Interviewer: The target is the ABM domain of a heme-degrading monooxygenase from Listeria monocytogenes serovar 1/2a: VVVFEYIHLRDEEIPIFLQMYQRASLHFSETPGLQSTKLTKAMNMNKFLIISFWDSEVFFHDWKKSPLSKEITNIMRKNNTQSGFSHE

The starting design is an antibody Fv, numbered sequentially along each chain: VH: QVQLQQWGAGLLKPSETLSLTCAVYGGSLKSDDWSWIRQPPGKGLEWIGEIFFGRFPNYNPSLKSRVTMSVDTSKNQFSLKVSSVTAADTAVYFCARFDFRGEALDVWGKGTTVTVSS VL: QSVLTQPPSASGTPGQRVSISCSGSSSNIGSEDVWWYQQLPGTAPKLLIFQNNKRPSGVPDRFSGSKSGTSASLAISGLRSEDEADYYCAAFDKSLKMVVFGTGTKVTVL

Predicted starting complex, target first:
């Protein structure tokens, strides 16, 4: 299963997110069902795309409940921003 | 502002376990990344490890087999243990905060001198 | 087995400009931000520069940082006697999955 997560960040959020994502990524090898993941820039400087490959949707949904996943997404809610996630 | 206070036993014999504690004032262990760094006498700085958001440890690969970091959130403290010490573990040990918003190791403890006897 | 290499020493007279190099690789400086630390004798390191070239509040603007390719540089303009200290670069290394510090440079004010 391939999951696409779109992230829109304010300029001041970008460096914080990148440092946090870097540290979090060191633990991705321990994530059940995660085959691979990549962070890349979308069409502009403030939009990012996470492309992840999972053994099944169940593993992805369990990941979204995890403390580590929640820390990765939590930045955007604290700053009253249009930041958010979507997947397909 | 965040301040760090550190303590622990300063004199050890070979094969003993080094144990150091760092208390965090003016901040929360859950919101940042917390590190231990050491400096042998007359030498440079060596990163030992970190505990990301007080939950997710990463260790220097050369020390990983002997190092454990832990957190006591009720006391707002984090700790370092280094097992099977030798004279090579003699150093000043610092705790520090990596502030994600400032993106640096910006607050340091004053250091604890640890000597491993021969 | 230092990952980031600095000259062991640098010197100048008051008012001069001193530069300190930090040589790394694509796994650290080439892809990650650089920090600089000042360490006065008997004290903990103090942050001077973050994000390659930014200064924390309270650090004089005579301290400046830059980065090009896999190397970084700290410059001290208008050198003062209180600048006599050890200076370390630092960066995250993606290959080692850890923070690495430079070998350190002792700055002497003549």
């Amino acid at each position: 299963v391939v999951v696409f997560e779109y992230i829109h960040l304010r300029d001041e959020e970008i460096p914080i997110f990148l440092q946090m994502y870097q540290r979090a990524s060191l633990h991705f090898s321990e994530t059940p069902g995660l085959q691979s993941t990549k962070l890349t820039k979308a069409m502009n400087m403030n939009k990012f795309l996470i492309i992840s490959f999972w053994d099944s949707e169940v593993f992805f949904h369990d990941w979204k409940k995890s403390p580590l996943s929640k820390e990765i997404t939590n930045i955007m809610r604290k700053n009253n921003t249009q930041s958010g996630f979507s997947h397909e | 502002q965040v301040q760090l206070q550190q303590w622990g036993a300063g004199l050890l014999k070979p094969s003993e376990t080094l144990s150091l504690t760092c208390a965090v004032y003016g901040g929360s262990l859950k919101s940042d990344d917390w590190s231990w760094i050491r400096q042998p006498p007359g030498k440079g700085l060596e990163w030992i490890g970190e505990i990301f958001f007080g939950r997710f440890p990463n260790y220097n690969p050369s020390l990983k087999s002997r190092v454990t970091m832990s957190v006591d959130t009720s006391k707002n403290q984090f700790s370092l243990k280094v097992s099977s010490v030798t004279a090579a573990d003699t150093a000043v040990y610092f705790c520090a905060r990596f502030d994600f918003r400032g993106e640096a190791l910006d607050v340091w403890g004053k250091g604890t001198t640890v000597t491993v006897s021969s | 087995q230092s990952v980031l290499t600095q000259p062991p020493s640098a010197s100048g007279t008051p008012g001069q400009r001193v530069s300190i190099s930090c040589s790394g690789s694509s796994s650290n400086i080439g892809s990650e931000d650089v920090w600089w630390y000042q360490q006065l004798p008997g004290t903990a390191p103090k942050l001077l520069i973050f994000q390659n070239n930014k200064r924390p509040s309270g650090v004089p603007d005579r301290f400046s940082g830059s980065k090009s390719g896999t190397s970084a540089s700290l410059a001290i303009s208008g050198l003062r006697s209180e600048d006599e200290a050890d200076y370390y670069c630092a960066a995250f290394d993606k290959s080692l999955k850890m923070v690495v510090f430079g070998t350190g440079t002792k700055v002497t004010v003549l």

How does it sit on the target?

Designer: It has no dependable placement, so its contacts are unknown. All structures and outcomes here come from computational prediction, and real binding may differ.

Interviewer: What does the first trial, heavy Phe53Tyr + light Phe92Asp, do?

Designer: These phenylalanines lie in CDR-H2 and CDR-L3. Predicted affinity falls. The pose stays uncertain, and the added hydroxyl cannot be judged apart from the added charge.

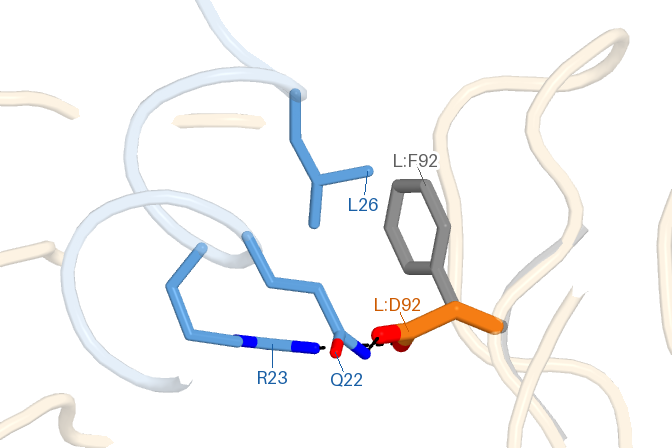
Light Phe92Asp with target Gln22, Arg23 and Leu26, showing the old side chain in gray, the new in orange and target residues in blue. The close-ups each come from a single predicted structure, whose polar contacts are dashed; the discussion ignores those that don't recur across predictions.

Interviewer: And heavy Phe52Arg?

Designer: This trades a CDR-H2 ring for a flexible, positively charged side chain. The variant is a poorer predicted binder, with no reliable contacts to explain why.

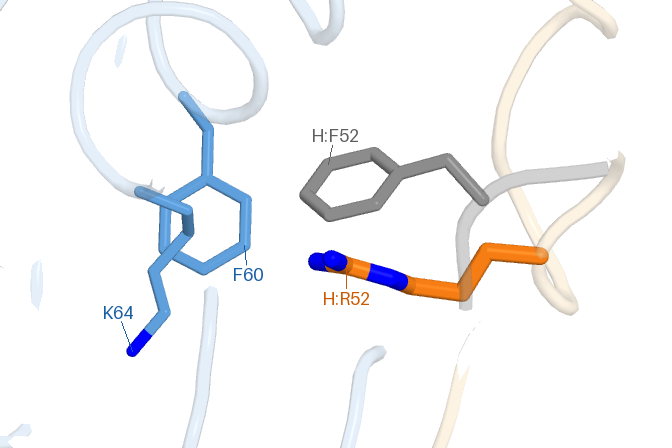
Heavy Phe52Arg with target Phe60 and Lys64, the old binder overlaid on the new pose.

Interviewer: What about heavy Glu50Asp?

Designer: This CDR-H2 substitution keeps the charge but shortens the side chain. Predicted binding is reduced. Reach may matter, though the placement is too doubtful to tell.

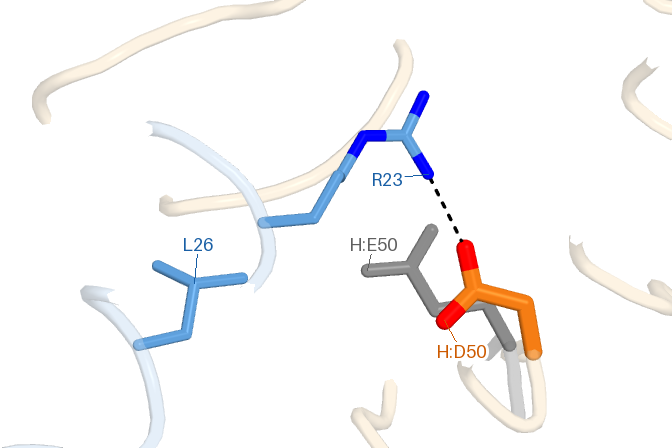
Heavy Glu50Asp with target Arg23 and Leu26.

Interviewer: How does heavy Arg101Trp + heavy Glu103Phe + light Glu32Asn fare?

Designer: Two charged CDR-H3 residues become aromatic, and a CDR-L1 acid becomes an amide. Together they are expected to reduce affinity. No clear pose emerges, and no single substitution can be blamed.

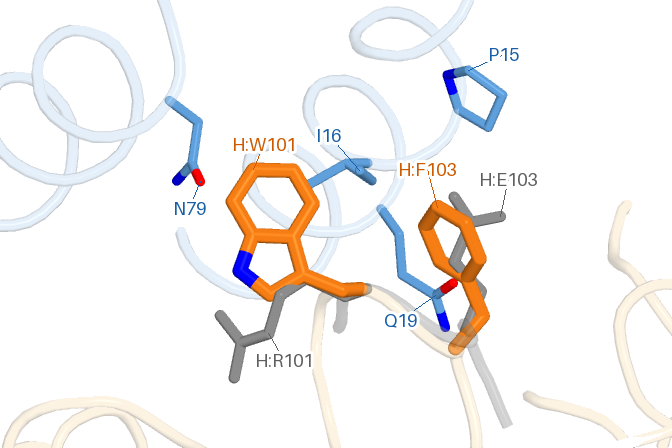
Heavy Arg101Trp + heavy Glu103Phe with target Pro15, Ile16, Gln19 and Asn79.

Interviewer: What happens with heavy Phe100Val?

Designer: A CDR-H3 ring gives way to a small branched side chain, and predicted affinity falls. The complex is still too ill-defined to supply a reason.

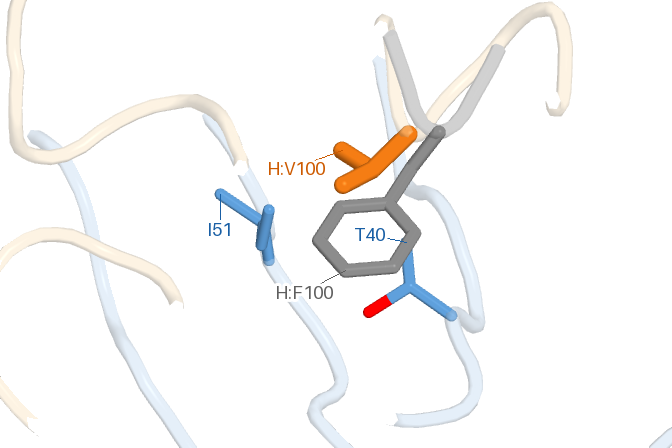
Heavy Phe100Val with target Thr40 and Ile51, the old binder overlaid on the new pose.

Interviewer: And heavy Phe98Tyr?

Designer: This adds a hydroxyl to another CDR-H3 ring. Predicted binding is slightly reduced, again without interpretable contacts. The starting design remains the incumbent.

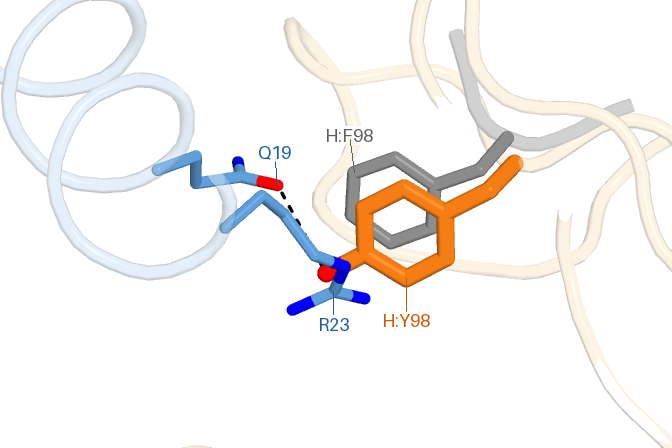
Heavy Phe98Tyr with target Gln19 and Arg23.

Interviewer: What about heavy Phe53Leu + light Glu32Gln?

Designer: The CDR-H2 residue becomes smaller but stays hydrophobic, while CDR-L1 loses a charge. Predicted affinity rises, and this becomes the incumbent. A credible pose appears, with heavy Leu53 against target Glu71 and light Gln32 hydrogen bonding to target Gln22. Leucine may fit the helix surface more easily, but either substitution could be responsible.

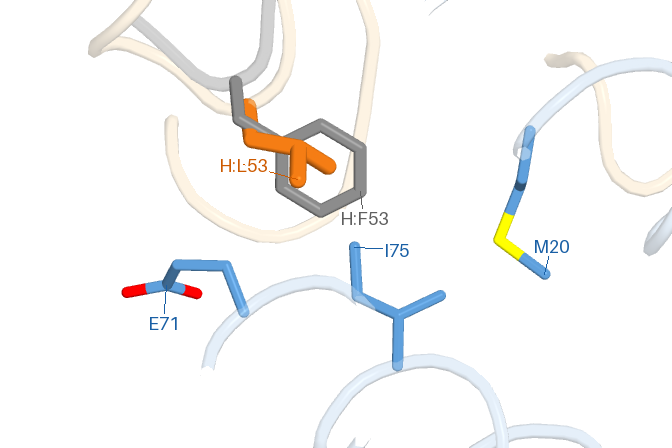
Heavy Phe53Leu with target Met20, Glu71 and Ile75.

Interviewer: What does heavy Phe56Asn do?

Designer: In the incumbent, this CDR-H2 ring rests against target His27, Pro67 and Leu68. The variant is a far poorer predicted binder and loses its defined pose. A small polar amide probably cannot replace a ring that spans two stretches of helix.

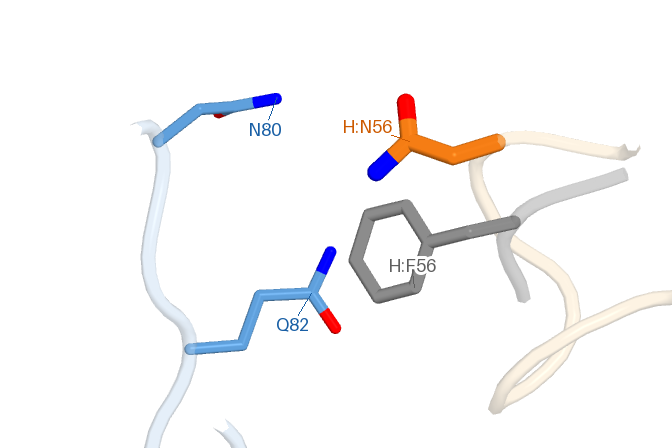
Heavy Phe56Asn with target Asn80 and Gln82, the old binder overlaid on the new pose.

Interviewer: And heavy Phe100Leu?

Designer: The phenylalanine lies against target Gln19 and Met20. Predicted binding is reduced. Leucine touches target Ile16 instead. Heavy Glu50 and Phe98 gain contact with target Arg23 and Gln19, respectively, but heavy Phe52 leaves target Ala24, light Phe92 leaves target Leu26, and heavy Arg101 approaches target Arg77. Lost packing and charge repulsion may outweigh the gains.

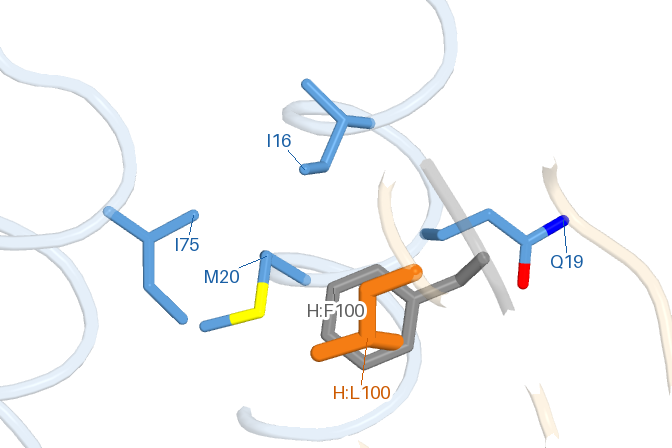
Heavy Phe100Leu with target Ile16, Gln19, Met20 and Ile75.

Interviewer: How about heavy Glu103Gln?

Designer: This CDR-H3 glutamate has no consistent partner on the target. Predicted binding is improved, and the substitution joins the incumbent. Glutamine hydrogen bonds to the backbone of target Pro15 and nestles against that residue and target Gln19. The likely advantage is that an amide can donate a hydrogen bond and costs less to bury than a carboxylate.

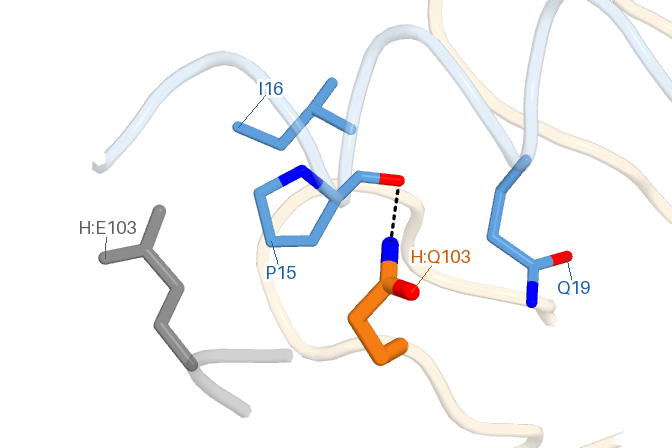
Heavy Glu103Gln with target Pro15, Ile16 and Gln19, the old binder overlaid on the new pose.

Interviewer: What happens with heavy Asn58Val?

Designer: This CDR-H2 asparagine contacts target Leu26. Predicted affinity falls sharply, and the placement becomes unreliable. Valine might seem a natural neighbor for leucine, but the position may depend on asparagine's shape or hydrogen bonding.

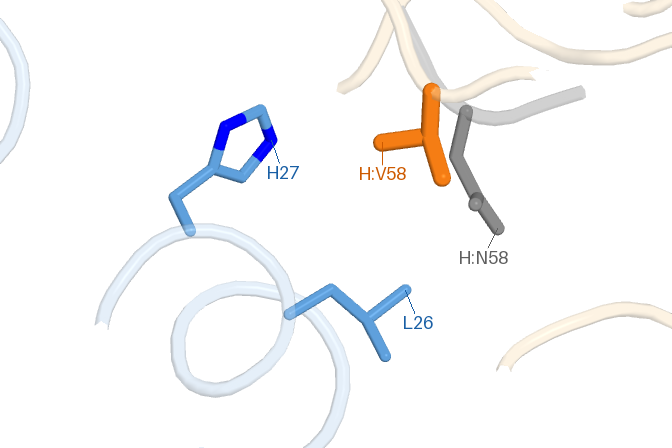
Heavy Asn58Val with target Leu26 and His27.

Interviewer: And heavy Lys30Arg + heavy Asp33Ile?

Designer: Both are in CDR-H1, where the lysine grazes target Glu71 and the aspartate forms a salt bridge with target Arg23. Predicted binding is essentially unchanged, so the incumbent stays. Heavy Arg30 forms a salt bridge with target Glu71, while heavy Ile33 and Glu50 lean on target Arg23 and heavy Phe100 loses touch with it. These exchanges may cancel out.

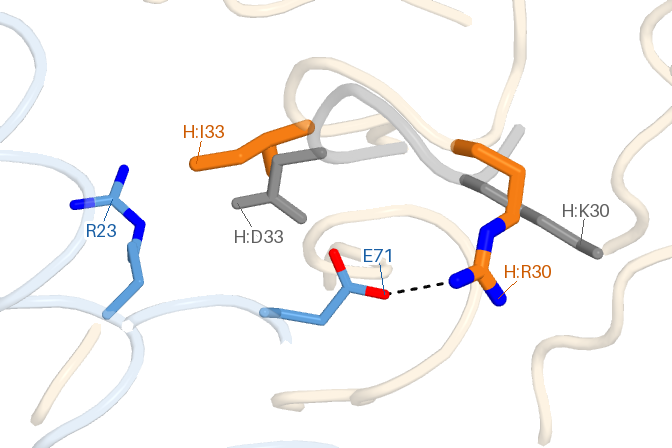
Heavy Lys30Arg + heavy Asp33Ile with target Arg23 and Glu71.

Interviewer: What does heavy Lys30Arg do alone?

Designer: It replaces the same lysine at the edge of target Glu71, and predicted affinity stays about level, so it is not kept. Arginine also only brushes that glutamate. Heavy Arg101 nears the similarly charged target Lys78, and heavy Gln103 loses its backbone hydrogen bond. Comparing the two trials suggests that heavy Asp33Ile is also roughly neutral in that pairing.

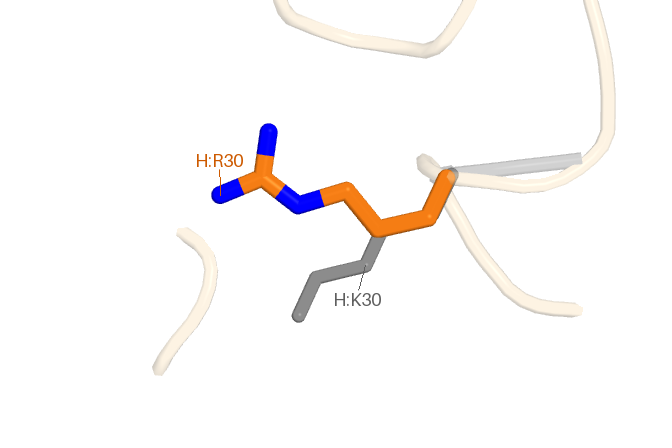
Heavy Lys30Arg, with no target residue near enough to draw.

Interviewer: How does heavy Phe100Ser + light Lys97Ile fare?

Designer: The ring covers target Gln19, Met20 and Arg23, and the CDR-L3 lysine lies along target Leu26. The pair is expected to reduce affinity greatly, and no trustworthy pose remains. Disturbed packing at either site could account for that.

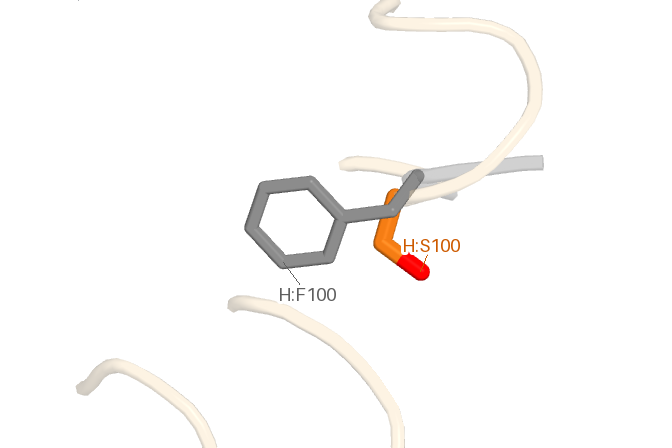
Heavy Phe100Ser, the old binder overlaid on the new pose, with no target residue near enough to draw.

Interviewer: What about heavy Phe100Trp + heavy Gln103Ile + light Phe92Ile?

Designer: Heavy Phe100 has those same partners, heavy Gln103 meets target Pro15 and Gln19, and light Phe92 contacts target Gln22, Arg23 and Leu26. This is a much poorer predicted binder, with no settled placement. Crowding, a lost hydrogen bond or lost ring packing could each contribute.

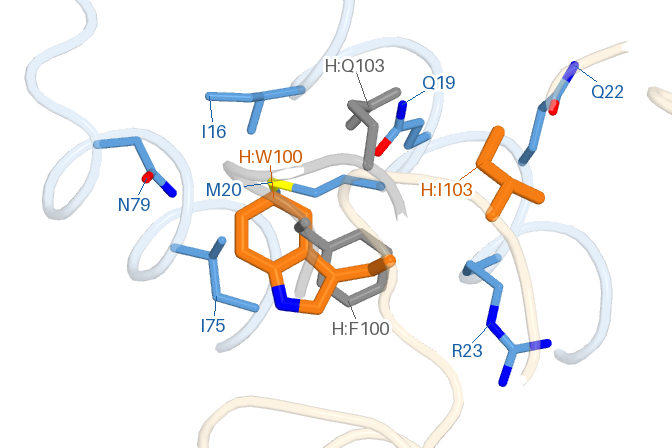
Heavy Phe100Trp + heavy Gln103Ile with target residues including Ile16, Gln19, Met20 and Arg23.

Interviewer: And heavy Asp33Ile + heavy Phe100Ser + light Gln32Glu?

Designer: The aspartate pairs with target Arg23, the ring covers target Gln19, Met20 and Arg23, and the glutamine hydrogen bonds to target Gln22. Predicted affinity rises, and all three substitutions enter the incumbent.

Heavy Ile33 now sits against target Met20 and Arg23, heavy Ser100 touches target Ile16, and light Glu32 keeps the hydrogen bond. Heavy Glu50 gains packing against target Arg23, and heavy Phe52 takes over target His27 from heavy Phe56, which gains target Glu71. Heavy Gln103 loses its backbone hydrogen bond, and light Phe92 leaves target Arg23.

Isoleucine may cover the surface the ring vacates, which would explain why the other trials that shrink heavy Phe100 fare poorly. That is an inference, since the substitutions arrive together.

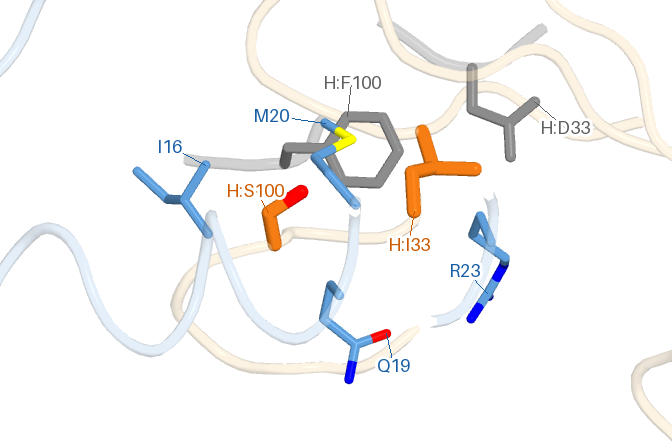
Heavy Asp33Ile + heavy Phe100Ser with target Ile16, Gln19, Met20 and Arg23.

Interviewer: Which design is best overall?

Designer: This last incumbent: VH: QVQLQQWGAGLLKPSETLSLTCAVYGGSLKSDIWSWIRQPPGKGLEWIGEIFLGRFPNYNPSLKSRVTMSVDTSKNQFSLKVSSVTAADTAVYFCARFDSRGQALDVWGKGTTVTVSS VL: QSVLTQPPSASGTPGQRVSISCSGSSSNIGSEDVWWYQQLPGTAPKLLIFQNNKRPSGVPDRFSGSKSGTSASLAISGLRSEDEADYYCAAFDKSLKMVVFGTGTKVTVL

It carries heavy Asp33Ile + heavy Phe53Leu + heavy Phe100Ser + heavy Glu103Gln, with light Glu32 restored. It is a far better predicted binder than the start, although confidence in its interface is only moderate.

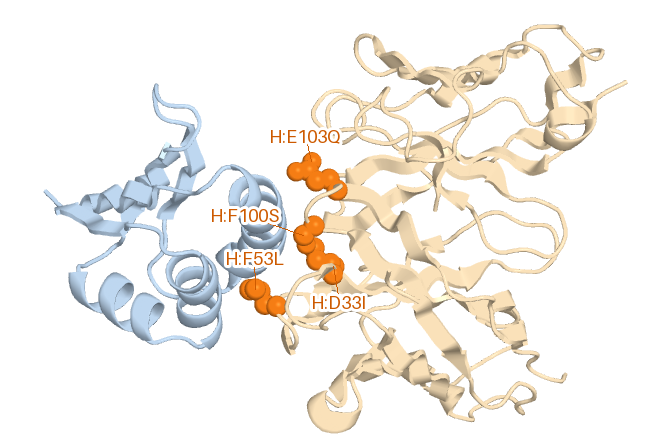
The final complex, with the target pale blue, the binder pale orange and side chains that differ from the start as orange spheres.

Interviewer: What does this target want from a binder?

Designer: The predictions favor hydrophobic coverage of its helices, led by CDR-H2. Heavy Phe52 spreads a ring across target Met20, Arg23, Ala24, His27 and Leu68, and heavy Phe56 lays another over target Pro67, Leu68 and Glu71. Aliphatic heavy Leu53 and Ile33 both cover target Met20, with the leucine extending to target Glu71 and Ile75.

Around that core, they favor matched polar groups. Heavy Glu50 and Lys30 form salt bridges with target Arg23 and Glu71, respectively. Heavy Asn58 and the backbone of heavy Pro57 hydrogen bond to target His27, and either glutamate or glutamine at light position 32 can serve target Gln22. A neutral amide is preferred to an acid at heavy position 103, beside target Gln19, while light Phe92 and Lys97 cover target Leu26.

They argue against arginine at heavy position 52, asparagine at heavy 56, valine at heavy 58 and a shorter acid at heavy 50. A small residue at heavy 100 is favored only in the combination that includes heavy Ile33, so avoid removing that ring unless something else covers the surface it leaves.